Mutational analysis of a minibinder against Dictyobacter ferrochelatase

A loop arginine stands out in the largely hydrophobic site studied here on Dictyobacter ferrochelatase, whose sequence may represent just one domain. The binder has 75 residues. All structures and binding outcomes are computed predictions, not assay measurements.

Target: MANKHVGVMLMTYGSPATQEDIPAYIKNVYGGREPSEEVLTEFRRRYALIGGSPLIRITREQAQALEEELNTSSADGTTYHVTAGMRFSPPFVADMVPETASGAQSLVGIIMSPQYSRLL

Starting binder: MIITVNGTDEDVELIRDEDGNIIMSIVELDLTSDKEPPYLLQILAEGPDGLRVFVYEIYKNGDSYDVSEFTIDLN

Backbone model:
Amino acid sequence: MANKHVGVMLMTYGSPATQEDIPAYIKNVYGGREPSEEVLTEFRRRYALIGGSPLIRITREQAQALEEELNTSSADGTTYHVTAGMRFSPPFVADMVPETASGAQSLVGIIMSPQYSRLL
Amino acid sequence: MIITVNGTDEDVELIRDEDGNIIMSIVELDLTSDKEPPYLLQILAEGPDGLRVFVYEIYKNGDSYDVSEFTIDLN
Repeated sequence: MANKHVGVMLMTYGSPATQEDIPAYIKNVYGGREPSEEVLTEFRRRYALIGGSPLIRITREQAQALEEELNTSSADGTTYHVTAGMRFSPPFVADMVPETASGAQSLVGIIMSPQYSRLL
Repeated sequence: MIITVNGTDEDVELIRDEDGNIIMSIVELDLTSDKEPPYLLQILAEGPDGLRVFVYEIYKNGDSYDVSEFTIDLN
């Protein structure tokens, strides 16, 4: 019979891609409420200290590597499609589900480093 | 761990570090199931004030899927 196909989504909280994205990102986390200037200042400070966030690139690279490994290691003809989705920044989980689940018999969600802070 | 949303239970696997912090959670949905929609995809996040659950309700729509989302604060 036909081989099984599994969709896998690596999911994170997300991050702003650039300093310019910070206000919109925090507004998303706050459910549409505008962040105060105090919150913006502190987030910008922390963001600058780490030199920006490579999260989106790293998560995408992890998805590509996992997909290759799963398909290479598959012993029973199961195929895998692995994507990355974010809760509060693009690429959004909700937007990535249709692609990831397309043609699949199962969808696996993997949340990596699922922490939130008092600032957000 | 089992999370109940709108009368639907989903089992979520949690993986923790040496200090007990959640570092990964895993959920698997059987898309071939006769189970009545929605399918639930849940993201558990741990922070200083407890657990926060981000819920994705997934509805099959022909060969594609529609998704809606909301948040639940636990504890």

The binder's third strand pairs with the target's strand at Leu107, Gly109 and Ile111, while its later strands cover target Met11, Tyr13, Arg87 and a helix. Each round mutates the parent, the best design so far.

Round 1 tests p.Ser25Lys + p.Val67Ile. Ser25 pairs backbones with target Ile111, and Val67 rests on target Ala94 and Val97. The variant is predicted to bind worse and is dropped. Lys25 adds packing on Ile111 and Ile67 reaches target Pro98, so the contacts do not explain the decline.

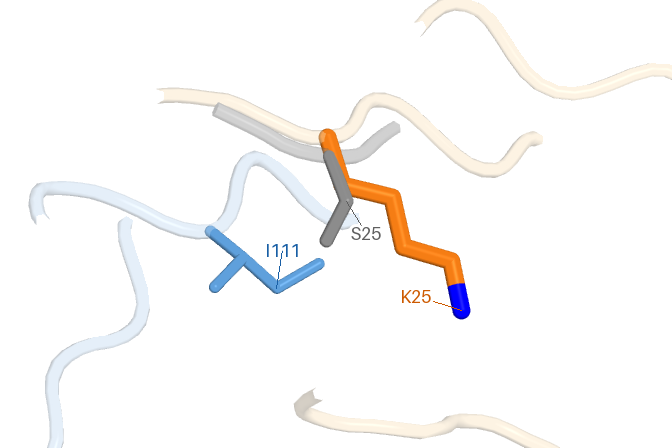
The p.Ser25Lys site beside target Ile111, with the old side chain gray, the new one orange and target residues blue. In every panel, a dashed line is a polar contact in that particular model; the text counts only contacts that most of the models share.

Round 2 tests p.Glu28Ser + p.Ala45Met, whose original residues contact target Val108 and Pro114, respectively. The complex is likely about as tight as the parent's, and the parent stays. Met45 lies against target Tyr13 and Ile111, but Ser28 only grazes the target strand, so gains and losses may cancel.

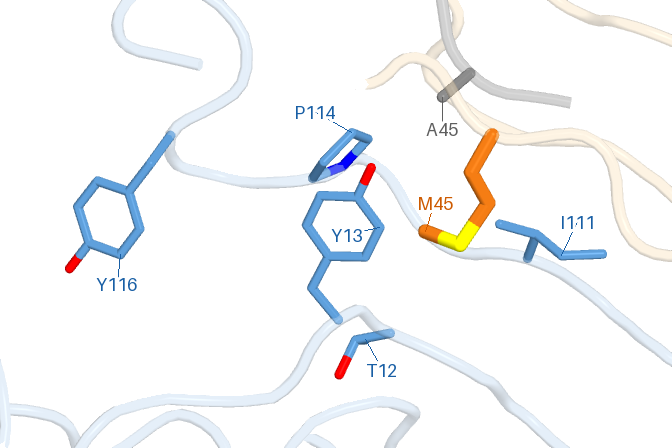
The p.Ala45Met site with target Tyr13, Ile111 and Pro114.

Round 3 tests p.Ile26Ala + p.Glu28Asp + p.Leu29Ala + p.Phe54Leu. The first three positions cover target Ile110, Val108 and Leu107, and Phe54 meets target Tyr13, Arg87 and Phe88. The predicted effect is strongly destabilizing for binding. No reliable complex emerges, perhaps because shrinking all four side chains removes too much buried surface.

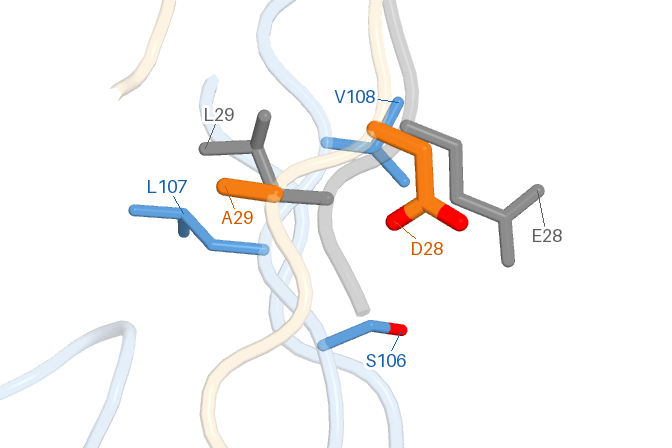
The p.Leu29Ala and p.Glu28Asp sites with target Ser106, Leu107 and Val108.

Round 4 tests p.Phe54Ile + p.Tyr65Trp, changing that same phenylalanine and a tyrosine lying on target Pro98 and Ala101. If these mutations were made, binding would probably be compromised. Trp65 keeps the helix contacts, whereas Ile54 retains only target Arg87, suggesting that a ring is needed to reach the target's aromatic pair.

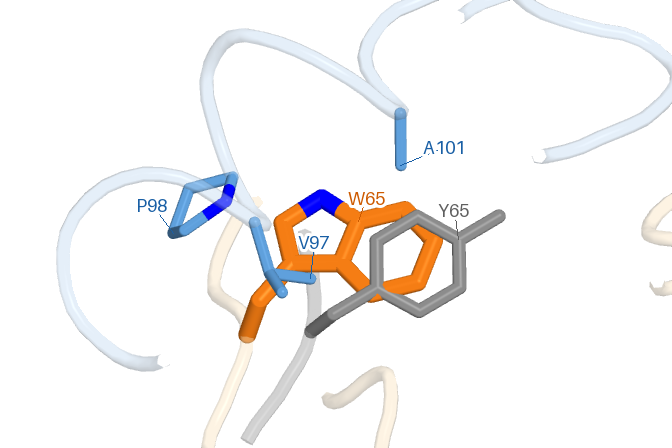
The p.Tyr65Trp site with target Val97, Pro98 and Ala101.

Round 5 tests p.Ile43Met + p.Gly47Lys. Ile43 contacts target Met11 and Ile111, while Gly47 brushes target Tyr116. The target is expected to find this variant a tighter partner, and it becomes the parent. Met43 extends to target Thr12, Tyr13 and Arg87, and binder Leu44 and Ala45 gain backbone hydrogen bonds to Tyr13. Lys47 makes no lasting contact, so the longer, flexible methionine is the likelier cause.

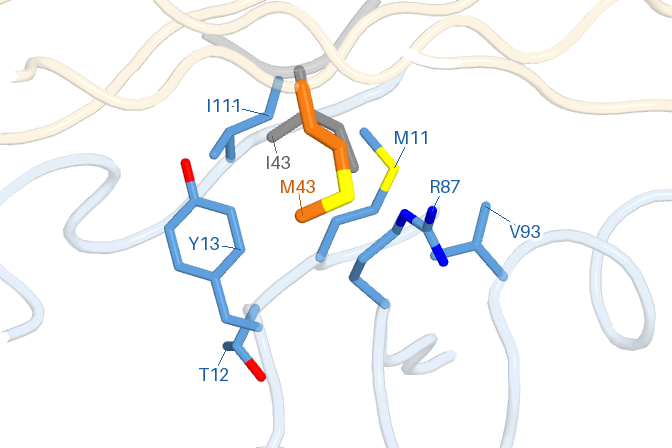
The p.Ile43Met site with target Met11, Thr12, Tyr13, Arg87 and Ile111.

Round 6 tests p.Gln42Val + p.Ala45Gln + p.Phe54Tyr + p.Ile58Val. Gln42 grazes target Met11 and Ile111, Ala45 and Phe54 both meet target Tyr13, and Ile58 contacts target Val97. The variant is predicted to bind better and is kept. Gln45 packs against target Tyr13 and Tyr116 and hydrogen-bonds to the backbone of target Gln115, while the other positions keep their partners. Glutamine's reach may help, although no mutation is isolated.

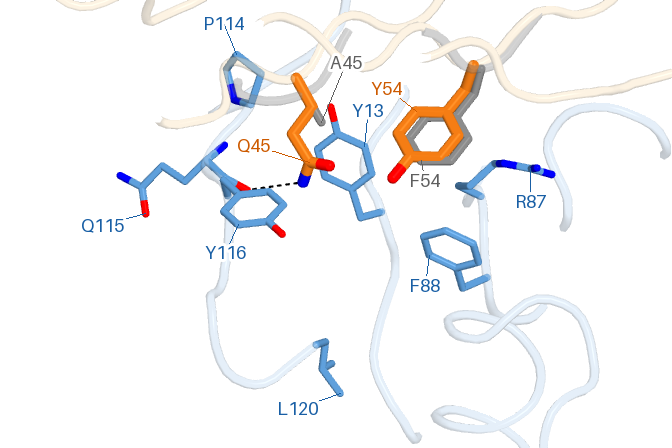
The p.Phe54Tyr and p.Ala45Gln sites with target Tyr13, Arg87, Phe88, Gln115 and Tyr116.

Round 7 tests p.Ser25Lys + p.Leu44Ile, at residues whose backbones bond to target Ile111 and Tyr13, respectively. The complex is likely tighter than the parent's, and both mutations carry forward. Both bonds persist, and Lys25 again leans on Ile111. Beta-branched isoleucine may steady the binder's fourth strand.

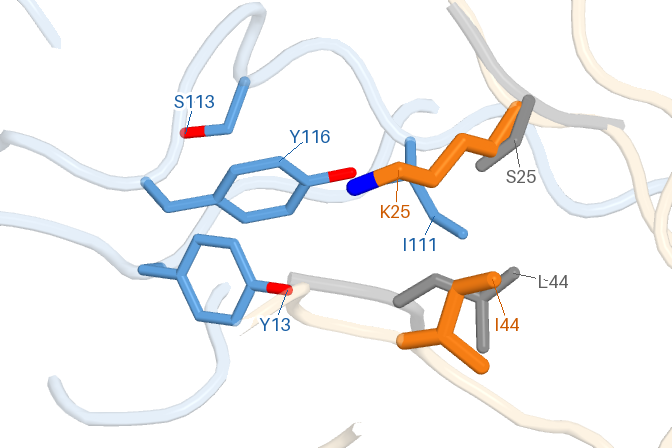
The p.Ser25Lys and p.Leu44Ile sites with target Tyr13 and Ile111.

Round 8 tests p.Val27Leu + p.Glu46Leu + p.Tyr56Asp + p.Glu69Met. Val27 pairs with target Gly109, Glu46 skims target Tyr116, Tyr56 covers target Val93 and Ala94, and Glu69 forms a salt bridge with target Arg87. The change is computed to be severely destabilizing, leaving no dependable binding mode. Placing a charge against the nonpolar helix and removing arginine's partner are both plausible causes.

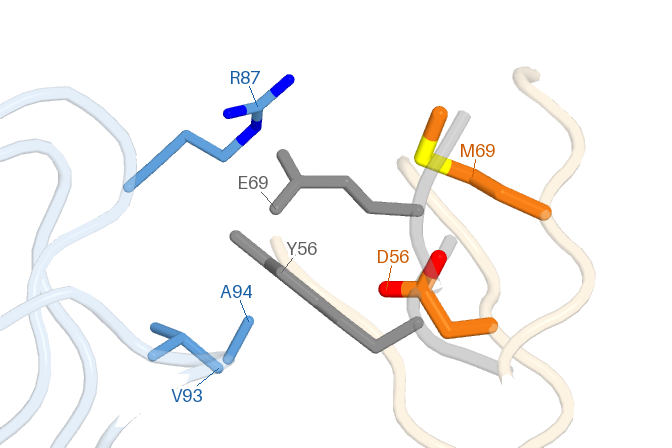
The p.Tyr56Asp and p.Glu69Met sites, overlaid on the parent's pose, with target Arg87, Val93 and Ala94.

Round 9 tests p.Ile44Arg + p.Tyr54Phe. Ile44 bonds through its backbone to target Tyr13, which Tyr54 contacts along with target Arg87 and Phe88. Binding would probably be badly compromised, and the binder cannot be placed reliably. Earlier parents carried Phe54, so suspicion falls on Arg44, which may unsettle its strand.

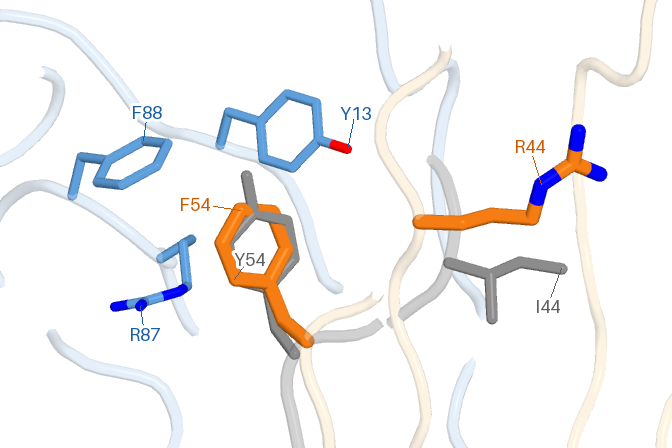
The p.Tyr54Phe and p.Ile44Arg sites with target Tyr13, Arg87 and Phe88.

Round 10 tests p.Glu10Gln + p.Lys25Ser. Glu10 has no stable target contact, and Lys25 lies on target Ile111. The target is expected to find this an essentially unchanged partner, so the parent stays. Ser25 keeps the backbone bond without the packing, which suggests that lysine matters little and that Ile44 drove the gain in round 7.

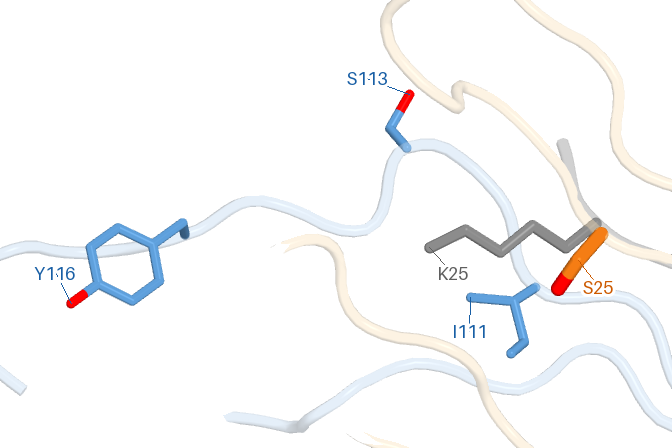
The p.Lys25Ser site with target Ile111, Ser113 and Tyr116.

Round 11 tests p.Ile22Val + p.Leu29Phe. Ile22 brushes target Pro114, and Leu29 both pairs with and packs against target Leu107. The variant is predicted to bind far worse and is dropped. Val22 grazes target Ser113 and Phe29 keeps both interactions, leaving the large decline unexplained by contacts.

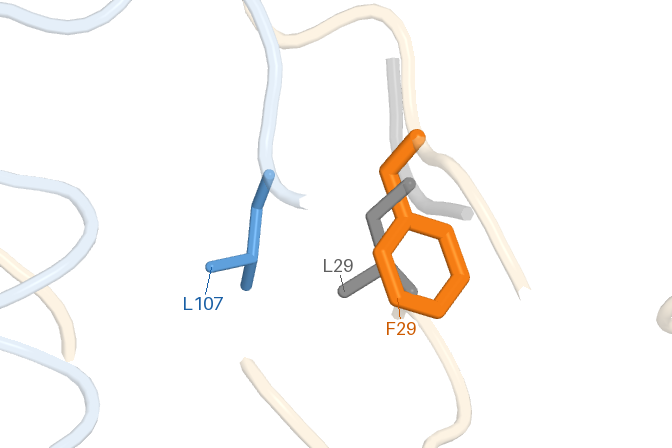
The p.Leu29Phe site with target Leu107.

Round 12 tests p.Met24Arg + p.Glu46Gln. Met24 rests on target Ile110, and Glu46 is in marginal contact with target Tyr116. The complex is likely much looser than the parent's and has no well-defined arrangement. A charged group probably suits the isoleucine surface poorly.

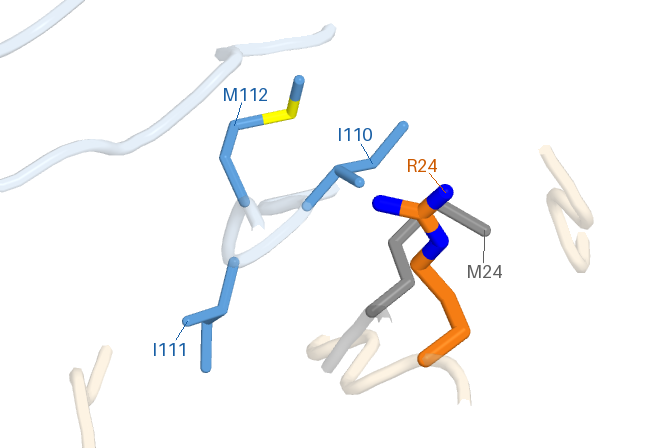
The p.Met24Arg site with target Ile110, Ile111 and Met112.

Round 13 tests p.Lys25Ser + p.Ile44Leu + p.Gln45Ser + p.Tyr54Leu. Lys25 contacts target Ile111, and the other three gather around target Tyr13. The predicted effect on binding is strongly destabilizing. Leu44 loses its backbone bond, Ser45 hardly reaches the target, and Leu54 keeps only target Arg87. The combined retreat from Tyr13 is the likely reason.

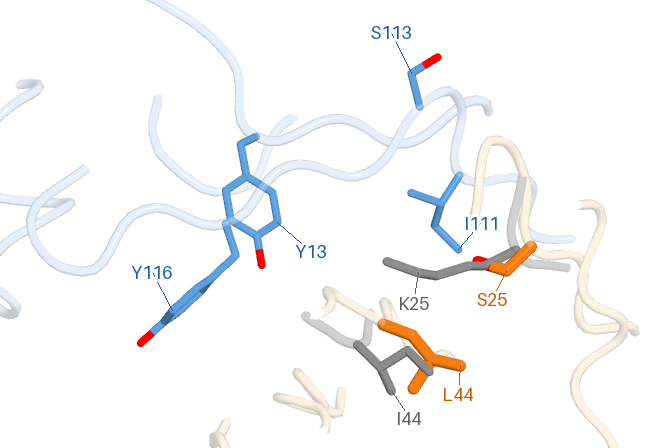
The p.Lys25Ser and p.Ile44Leu sites with target Tyr13 and Ile111.

Round 14 tests p.Leu31Met + p.Leu41Gln + p.Glu46Arg + p.Glu69Met. Leu31 nestles among target Ala101 and Ala104 through Leu107, and Leu41 contacts target Met11. Glu46 skims target Tyr116, while Glu69 pairs with target Arg87. If these mutations were made, binding would probably suffer greatly. No credible complex forms, possibly because two hydrophobic contacts and the salt bridge are disturbed together.

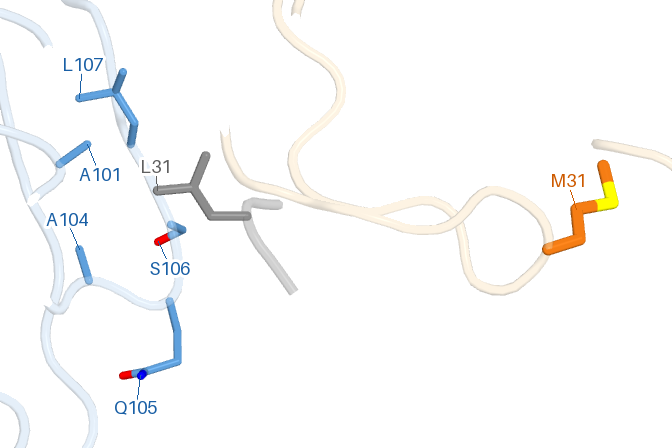
The p.Leu31Met site, overlaid on the parent's pose, with target Ala101 and Ala104 through Leu107.

Round 15 tests p.Thr8Val + p.Met24Arg. Thr8 makes no consistent target contact, and Met24 covers target Ile110. The target is expected to find this a much looser partner. Val8 stays off the interface, and Arg24 only grazes target Ile110 and Ile111. Together with round 12, this implicates the arginine.

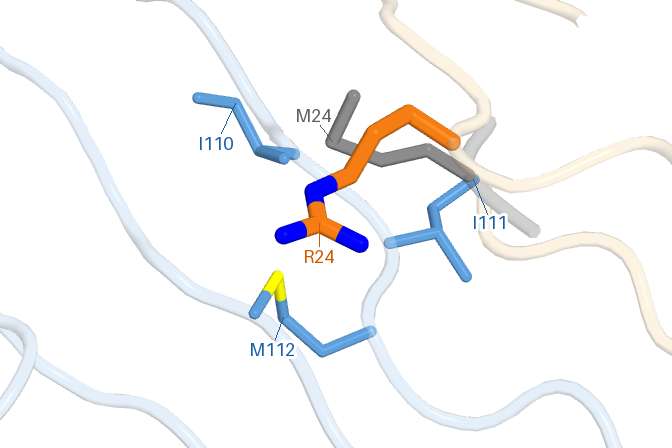
The p.Met24Arg site beside target Ile110 and Ile111.

Round 16 tests p.Glu28Ser + p.Leu31Tyr + p.Tyr54Thr + p.Glu69Asp. Glu28 contacts target Val108, Leu31 fills the niche by target Ala101, and Tyr54 and Glu69 both engage target Arg87. The variant is predicted to bind far worse, with no trustworthy placement, and is dropped. Tyrosine may crowd the niche, while threonine and aspartate may be too short for their partners.

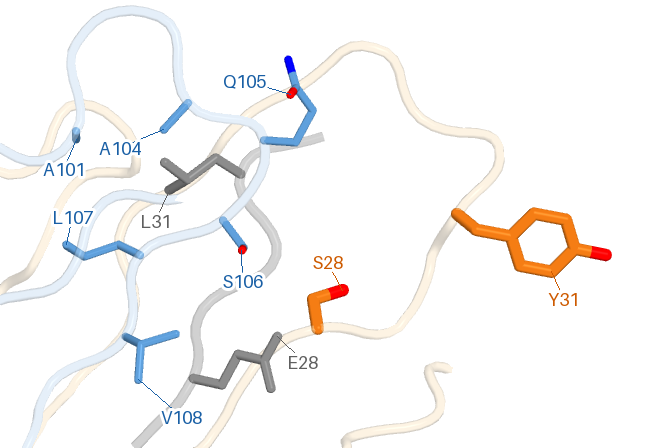
The p.Leu31Tyr and p.Glu28Ser sites, overlaid on the parent's pose, with target Ala101 and Ala104 through Val108.

Round 17 tests p.Met24Leu + p.Val27Asn + p.Glu28Phe + p.Glu46Val, at residues facing target Ile110, Gly109, Val108 and Tyr116, respectively. The complex is likely far looser than the parent's, and its geometry is unresolved. Asparagine favors strands less than valine does and may weaken the pairing, though the causes cannot be separated.

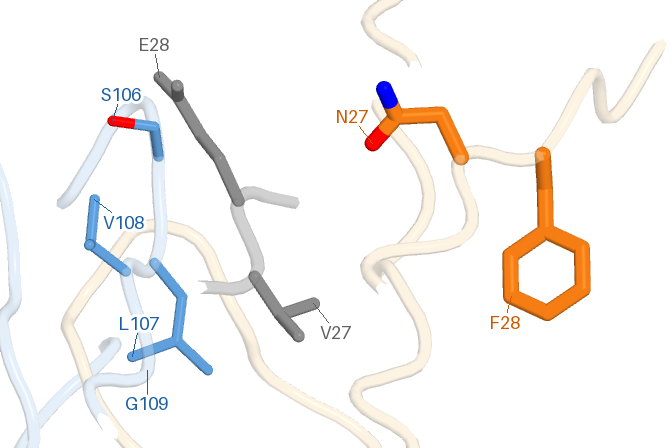
The p.Glu28Phe and p.Val27Asn sites, overlaid on the parent's pose, with target Ser106 through Gly109.

Round 18 tests p.Glu28His + p.Leu29Phe + p.Leu31His + p.Tyr56Phe. The first three positions line target Gln105 through Val108, and Tyr56 covers target Val93 and Ala94. The change is computed to be severely destabilizing, and no binding mode is established. Three rings along the paired edge may fit poorly; Phe29 also accompanied the decline in round 11.

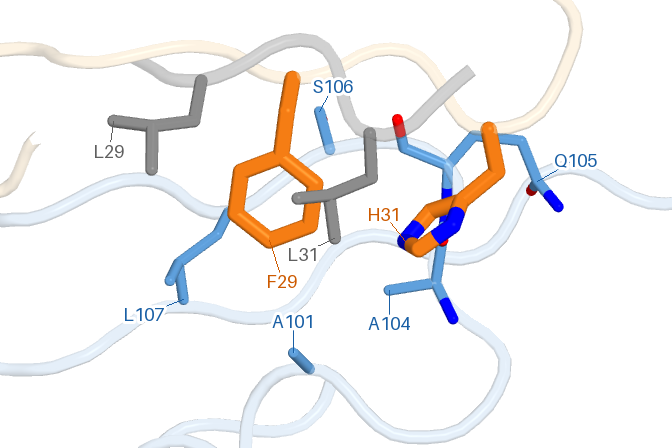
The p.Leu31His and p.Leu29Phe sites, overlaid on the parent's pose, with target Ala101 and Ala104 through Leu107.

The best design is the round 7 variant, predicted to bind far better than the starting binder. It carries p.Ser25Lys + p.Gln42Val + p.Ile43Met + p.Leu44Ile + p.Ala45Gln + p.Gly47Lys + p.Phe54Tyr + p.Ile58Val.

Final binder: MIITVNGTDEDVELIRDEDGNIIMKIVELDLTSDKEPPYLLVMIQEKPDGLRVYVYEVYKNGDSYDVSEFTIDLN

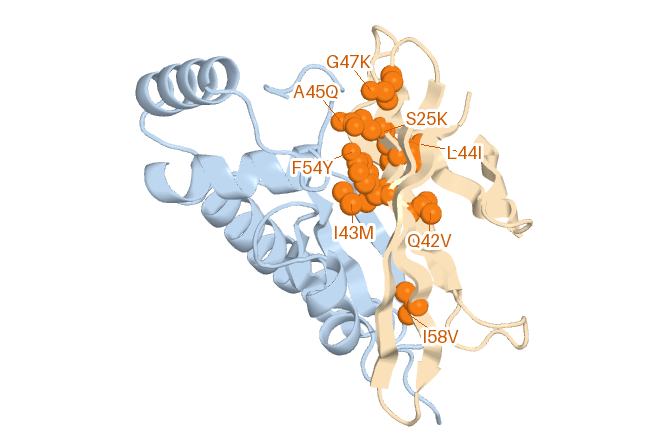
The final complex, with the target pale blue, the binder pale orange and side chains that differ from the start shown as orange spheres.

The predictions favor a binder that pairs with target Leu107, Gly109 and Ile111 and supports that pairing with nonpolar side chains at binder Met24, Leu29 and Leu31. Around target Tyr13, they favor a long, flexible Met43, a beta-branched Ile44, a far-reaching Gln45 and an aromatic ring at binder position 54. Binder Tyr56, Val58, Tyr65 and Val67 cover the target's helix, and binder Glu69 supplies the counter-charge for target Arg87. Binder position 25 appears to accept serine or lysine. The predictions disfavor arginine at binder positions 24 and 44, rings at 29 and 31, non-aromatic residues at 54 and loss of the salt bridge, although these preferences are inferred from mutations made in combination.